# Redesigning an antibody Fv against a bacterial DUF4160 protein

Our target is a bacterial DUF4160 domain-containing protein, possibly just one domain of it: MPRIKGIPGPYRFFFTSFDCIEPPHVHVERENKTCKFWLEPLGLARSHGFSARELNAIRRIIQTHRAIILEVWHEHCG

Our starting Fv, numbered sequentially along each chain: VH: EVQLEESGGGLVTPGGSLRLSCAASGYTIRDYLMSWVRQTPEKRLEWVAFIKPYGSRASYPDTVKGRFTISRDDAKNTLYLQMSSLQSEDTAMYYCTRYDTRTAMYWGRGTTLTVSS VL: QAVVTQESALTTSPGETVTLTCRSSTGAVTESYDANWVQEKPDHLFTGLIGATDYRRAGVPVRFSGSLIGGKAALTITGAQTEDEAIYFCALTYKAKIVFGGGTKLTVL

No experiment stands behind what follows: structures and binding outcomes alike are predictions.

## VL D34G and VL N36S

Here's the takeaway for VL D34G with N36S: predicted binding deteriorates sharply. In the starting design, VL D34 rests against target T16, S17 and F18, its backbone hydrogen-bonding to S17, while VL N36 grazes F18. The variant has no reliable pose. Shrinking both side chains may remove support for that target loop. The starting design remains our incumbent, the best so far.

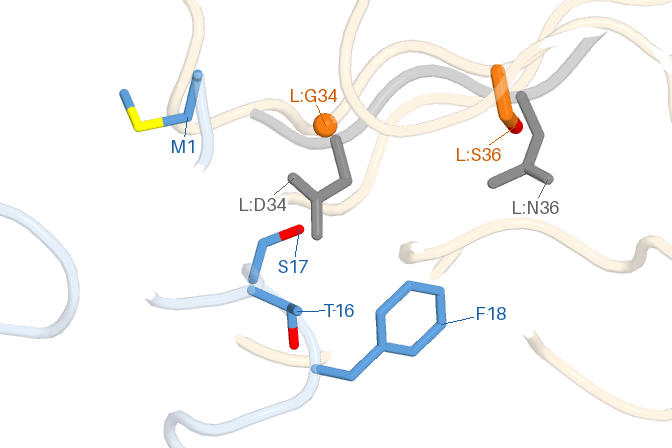
VL D34G and N36S laid onto the earlier pose near target M1, T16, S17 and F18, with old side chains gray, new ones orange and target residues blue. The close-ups each come from a single predicted structure, whose polar contacts are dashed; the text follows the consensus of the predictions, so the two can differ.

## VL Y94N and VL A96S

Predicted affinity for the VL Y94N, A96S variant goes far down. These CDR-L3 positions face target S17: Y94 brushes it, and A96 shares a backbone hydrogen bond with it. Serine could keep that bond in principle, so perhaps the loop's shape suffers, but the pose is too uncertain to tell. We keep the incumbent.

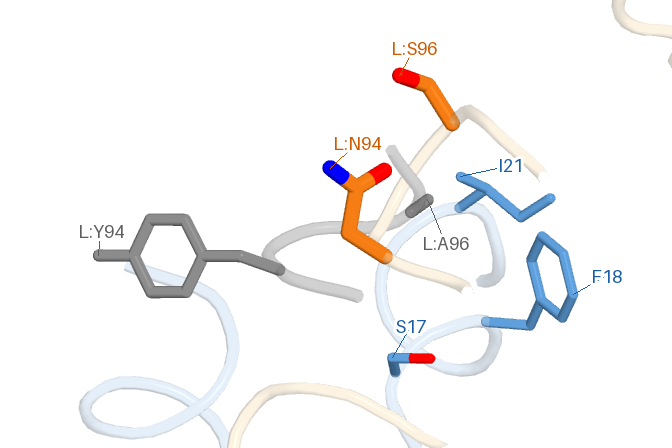
VL Y94N and A96S near target S17, F18 and I21.

## VL S32P and VL D34H

If this binder is edited by VL S32P and D34H, we expect it to bind much less strongly. VL S32 only skims target M1, S17 and H76, whereas D34 sits directly against T16 through F18. No dependable pose emerges. Proline may distort CDR-L1, or histidine may crowd the target loop. Both changes are dropped.

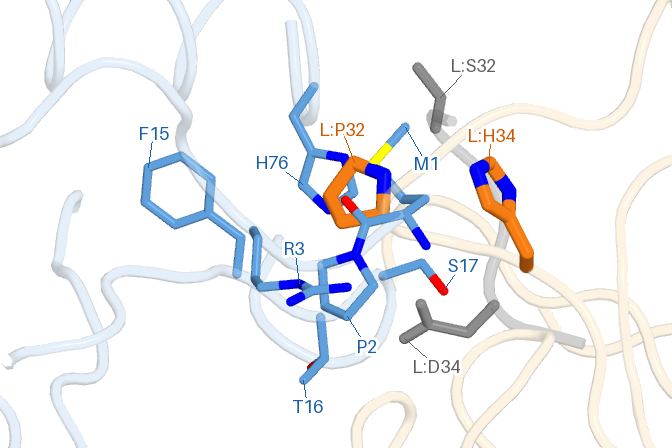
VL S32P and D34H laid onto the earlier pose near target M1, T16, S17 and H76.

## VH L33A and VH Y99F

The VH L33A, Y99F variant's predicted grip is looser than before. Both original side chains lean on target F18. Alanine offers that ring less hydrophobic surface, and phenylalanine lacks tyrosine's hydroxyl. Either loss could matter, and the variant's placement is uncertain. The incumbent stays.

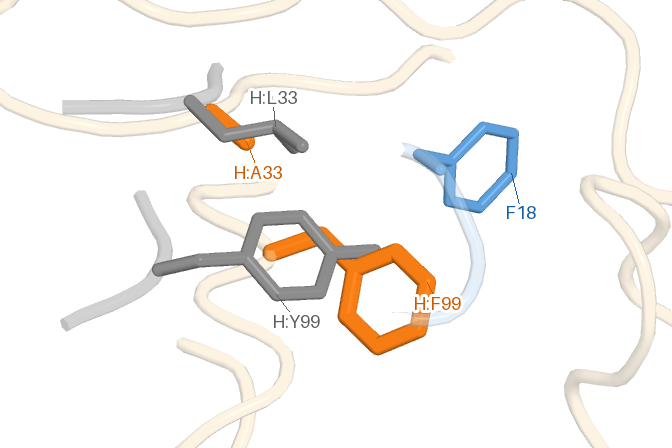
VH L33A and Y99F beside target F18.

## VH T103L and VL Y94H

Here's the takeaway for VH T103L with VL Y94H: predicted binding improves. In CDR-H3, leucine meets target T16 and F18 just as threonine did, but its larger, nonpolar side chain plausibly covers the ring better. VL H94 still only grazes target S17, and VL D34 gains contact with target M1. We can't divide the credit, and both changes enter the new incumbent.

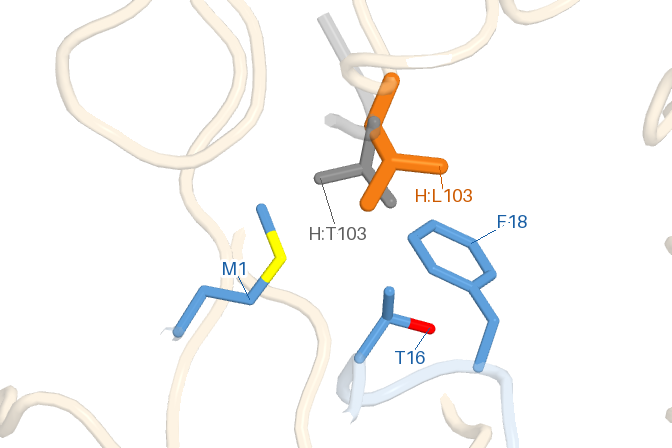
VH T103L beside target M1, T16 and F18.

## VH S59A and VL S32D

Predicted affinity for the VH S59A, VL S32D variant stays about the same. Alanine keeps serine's contact with target I21, suggesting the hydroxyl is dispensable. VL D32 preserves the incumbent's backbone hydrogen bond to target S17 and adds a hydrogen bond to target H76. Notice that an extra bond need not bring a net gain. Neither change is kept.

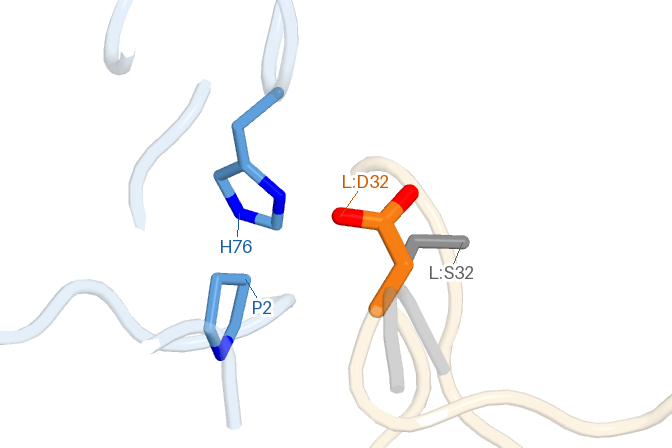
VL S32D near target P2 and H76.

## VH K52Y and VH A58R

If this binder is edited by VH K52Y and A58R, it is predicted to bind far less strongly. VH K52, in CDR-H2, forms salt bridges with target D19 and E22 and lies along I21; VH A58 merely brushes I21. Tyrosine cannot supply the positive charge that acidic pair seems to favor, and no convincing pose results. The incumbent holds.

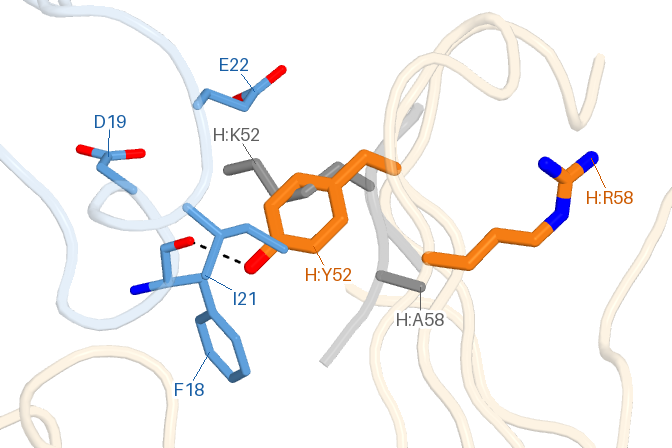
VH K52Y and A58R near target F18, D19, I21 and E22.

## VH K52Y and VH S59P

The VH K52Y, S59P variant's modelled grip is much looser than before, again without a trustworthy pose. Proline replaces a serine touching target I21 and could disturb the backbone. Still, losing lysine's salt bridges is common to both K52Y variants, which makes it our leading suspect. We discard the pair.

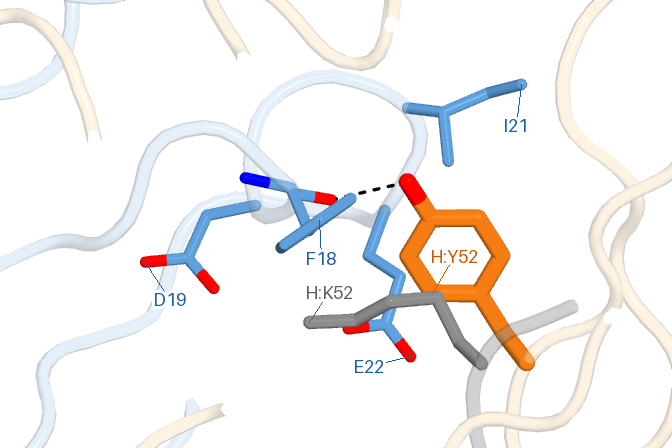
VH K52Y near target F18, D19, I21 and E22.

## VH P53E and VH G55T

Here's the takeaway for VH P53E with G55T: predicted binding improves. Neither original residue contacts the target consistently. Now VH E53 forms salt bridges with target K36 and R46, despite lying near the like-charged E22. VH T55 hydrogen-bonds to target E22 and nestles against W38, while VH K52 also reaches target F18. This broader footprint probably explains the gain, and the variant becomes the incumbent.

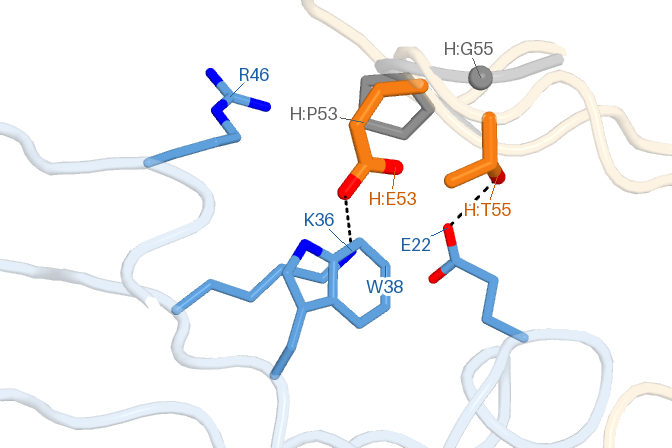
VH P53E and G55T near target E22, K36, W38 and R46.

## VH K52N and VH T101K

Predicted affinity for the VH K52N, T101K variant goes down. Asparagine hydrogen-bonds to target E22, but it is short and neutral: the salt bridges vanish, along with the contacts to target F18 and I21. VH position 101 makes no lasting contact with either side chain, so K52N is the likelier cause. We stay with the incumbent.

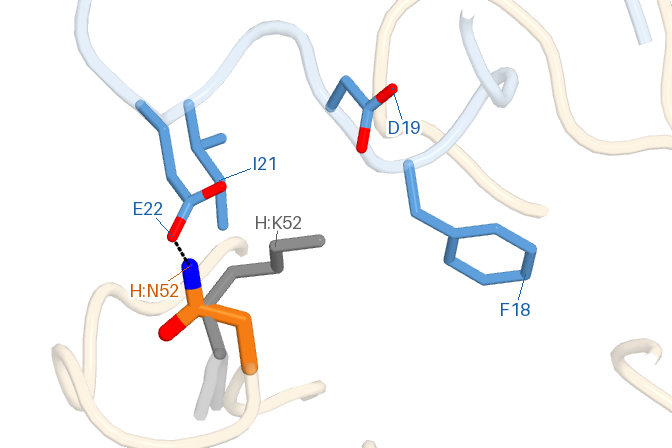
VH K52N near target F18, D19, I21 and E22.

## VH L33I and VH T101K

If this binder is edited by VH L33I and T101K, we expect it to bind more strongly. Isoleucine, like leucine, sits against target F18, and VH K101 again has no steady partner. The differently branched side chain may fit the ring better, but the contacts don't explain the gain. Both changes join the incumbent, and seeing T101K here strengthens our suspicion of K52N in the previous variant.

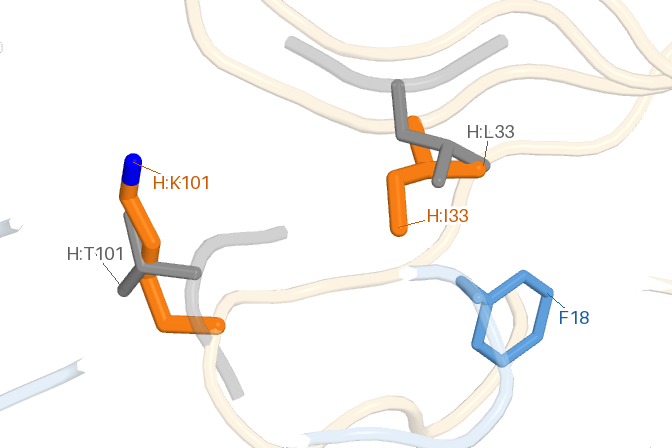
VH L33I and T101K, with target F18.

## VL E31Y and VL T93V

The VL E31Y, T93V variant's predicted grip is about as tight as before. Valine, shaped like threonine, keeps the backbone hydrogen bond to target S17 and the contact with F18. VL Y31 only skims target M1 and P2, and CDR-L1 loses backbone bonds to M1 and S17. Meanwhile VH R102 and VL A52 settle against target M1, perhaps compensating, although R102 also nears the positive target R12. The incumbent stands.

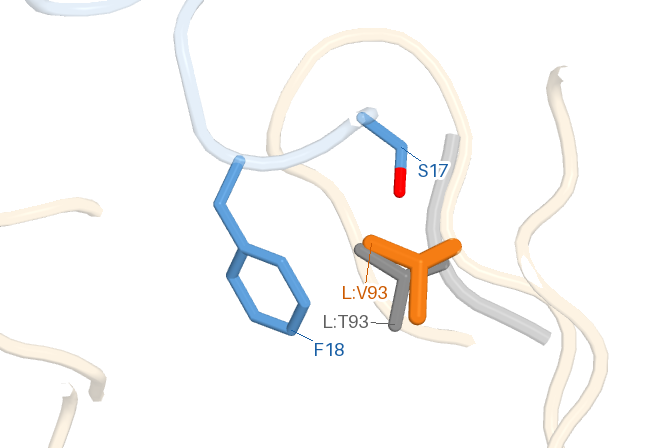
VL T93V beside target S17 and F18.

## VH A58L and VL K95L

Here's the takeaway for VH A58L with VL K95L: predicted binding deteriorates. Before and after, VH 58 just grazes target I21, and VL 95 grazes target S17, C20, H76 and C77. So the leucines find no real hydrophobic footing, and VH S59 loses touch with I21, which may contribute to the decline. Neither change is carried forward.

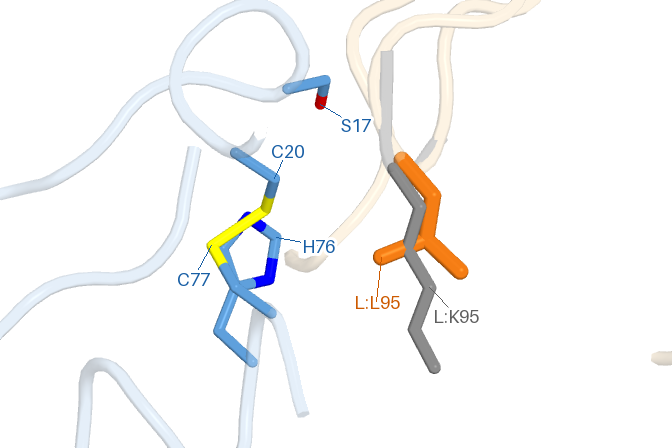
VL K95L near target S17, C20, H76 and C77.

## VH F50W and VL D34T

Predicted affinity for the VH F50W, VL D34T variant drops steeply. Tryptophan still touches target F18 and I21, but VH K52 loses I21 and VH T55 loses E22, as though the larger ring shifts CDR-H2. VL T34 keeps hydrogen bonds to target S17 but gives up aspartate's hold on M1, including a bond to its backbone. Either change could be responsible, and we keep neither.

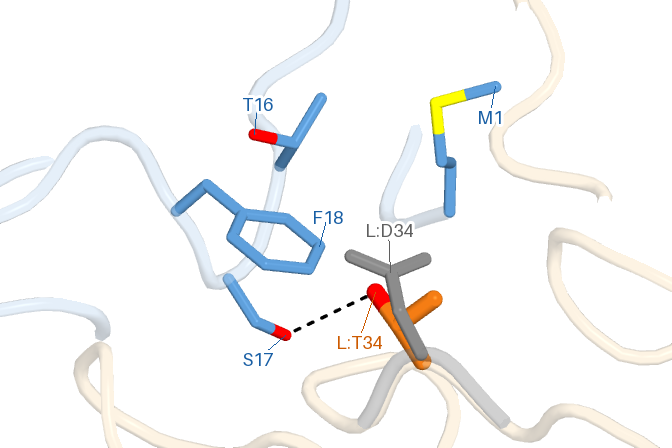
VL D34T near target M1, T16, S17 and F18.

## VH R102S and VH L103I

If this binder is edited by VH R102S and L103I, it is predicted to bind less strongly. VH S102 touches target F18 but cannot replace arginine's salt bridge to target E29. Leucine at VH 103 reaches target M1, T16 and F18; isoleucine, branching closer to the backbone, holds none of them steadily. Both losses probably cost something, and the incumbent remains.

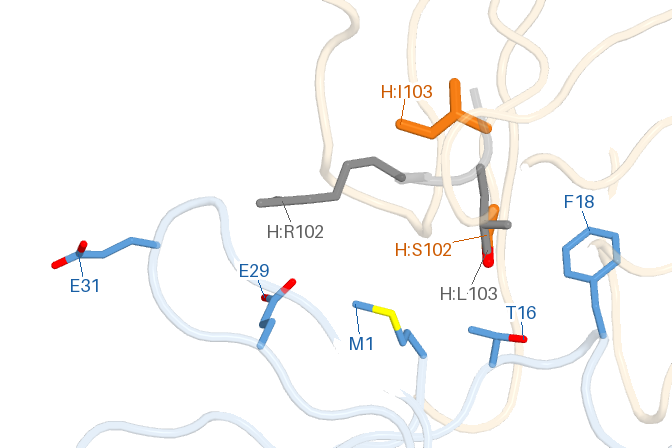
VH R102S and L103I near target M1, T16, F18 and E29.

## VH E53Q and VL Y33N

The VH E53Q, VL Y33N variant's modelled grip is far looser than before. In the current incumbent, VH E53 only brushes target E22, H27 and K36, and glutamine loses even that. Nearby, VH T55 lets go of target E22 and W38. VL N33 loses tyrosine's backbone bond to target M1, though VH R102 gains contact there. Perhaps E53 helps position CDR-H2, but we can't separate the changes. Both are dropped.

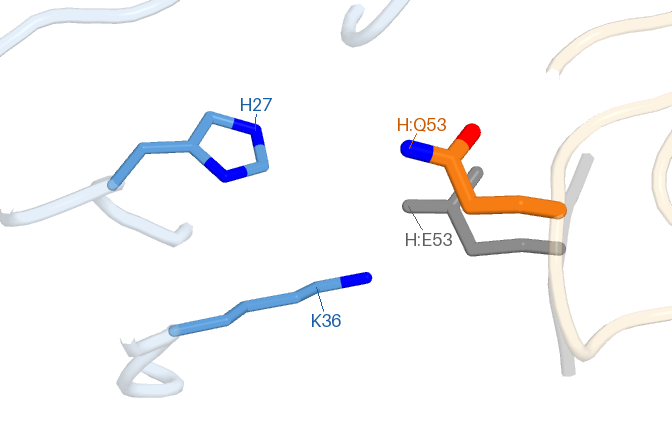
VH E53Q near target H27 and K36.

## VH R57S and VL Y33H

Here's the takeaway for VH R57S with VL Y33H: predicted binding holds roughly steady. Serine still touches target I21 and E22, without arginine's hydrogen bond to the I21 backbone. VL H33 just grazes target S17, and CDR-L1 sheds backbone bonds to M1 and S17. VL A52 picks up target M1, while VH R102 nears target R12. Those lost bonds therefore look negotiable. The incumbent is unchanged.

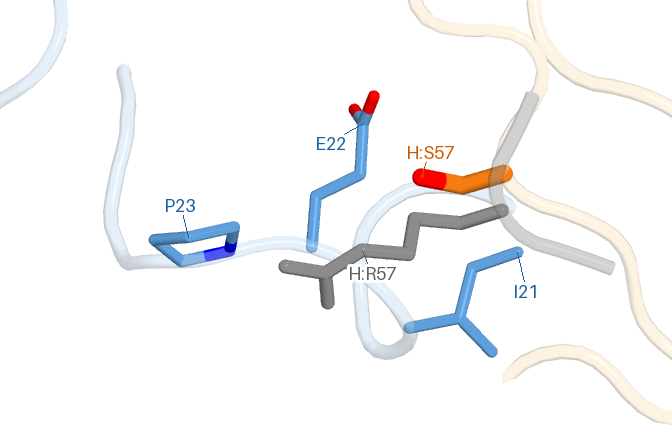
VH R57S near target I21, E22 and P23.

## VH K52H and VH Y99L

Predicted affinity for the VH K52H, Y99L variant goes down. Histidine stays against target F18, I21 and E22, hydrogen-bonding to E22 and the F18 backbone, but the salt bridges disappear. VH L99 still touches F18, though without an aromatic ring. New contacts from VH E53 to target K36 and VH R57 to target P23 evidently don't compensate. The missing charge is again a plausible cause, and we keep the incumbent.

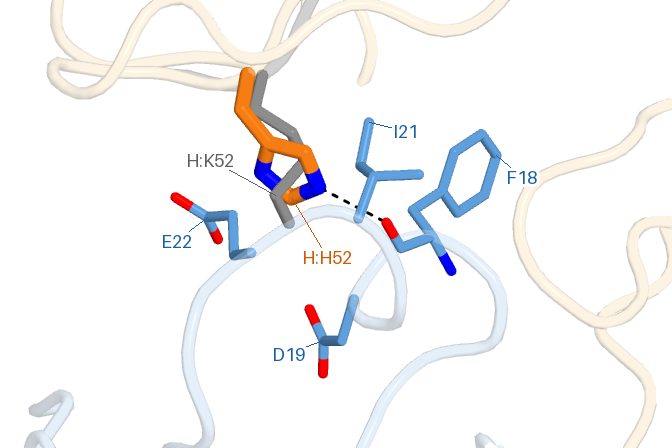
VH K52H near target F18, D19, I21 and E22.

## The final design

Our overall best carries VH L33I, P53E, G55T, T101K and T103L, plus VL Y94H. It is predicted to bind far better than the starting design, with a confidently modelled interface.

Here is its sequence: VH: EVQLEESGGGLVTPGGSLRLSCAASGYTIRDYIMSWVRQTPEKRLEWVAFIKEYTSRASYPDTVKGRFTISRDDAKNTLYLQMSSLQSEDTAMYYCTRYDKRLAMYWGRGTTLTVSS VL: QAVVTQESALTTSPGETVTLTCRSSTGAVTESYDANWVQEKPDHLFTGLIGATDYRRAGVPVRFSGSLIGGKAALTITGAQTEDEAIYFCALTHKAKIVFGGGTKLTVL

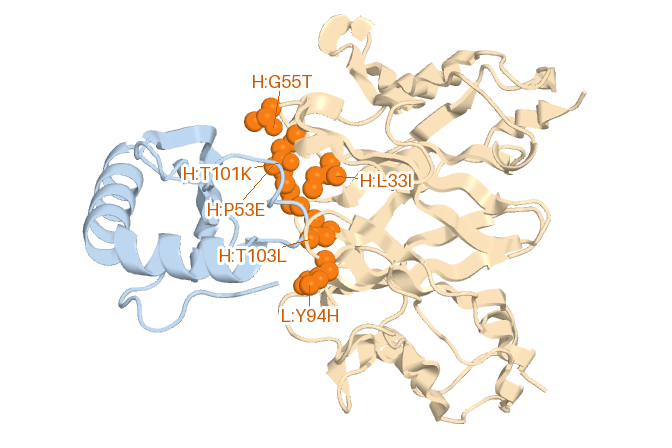
The final complex, with the target pale blue, the binder pale orange and side chains that differ from the start as orange spheres.

## What this target wants

The predictions favor a binder built around the target loop from T16 to E22. Target F18 wants hydrophobic and aromatic neighbors: VH I33, F50, Y99 and L103, with VL I98. Exact shape seems to matter, since variants with alanine at VH 33, tryptophan at VH 50 or isoleucine at VH 103 all fare worse.

Target D19 and E22 appear to want a long, positive side chain at VH 52, where every variant lacking lysine declines. The models also favor glutamate at VH 53 together with a small hydrogen-bonding threonine at VH 55, beside target E22 and W38, and arginine at VH 102 facing target E29.

VL holds target M1 and S17, largely through backbone hydrogen bonds. Some can be traded away, but every variant replacing the aspartate at VL 34 is predicted to bind far more weakly.

Because the changes come in pairs, these preferences are inferences. On that basis, avoid giving up the salt bridges, replacing VL D34, putting proline at VL 32 or VH 59, or adding greasy bulk where the binder merely grazes the target.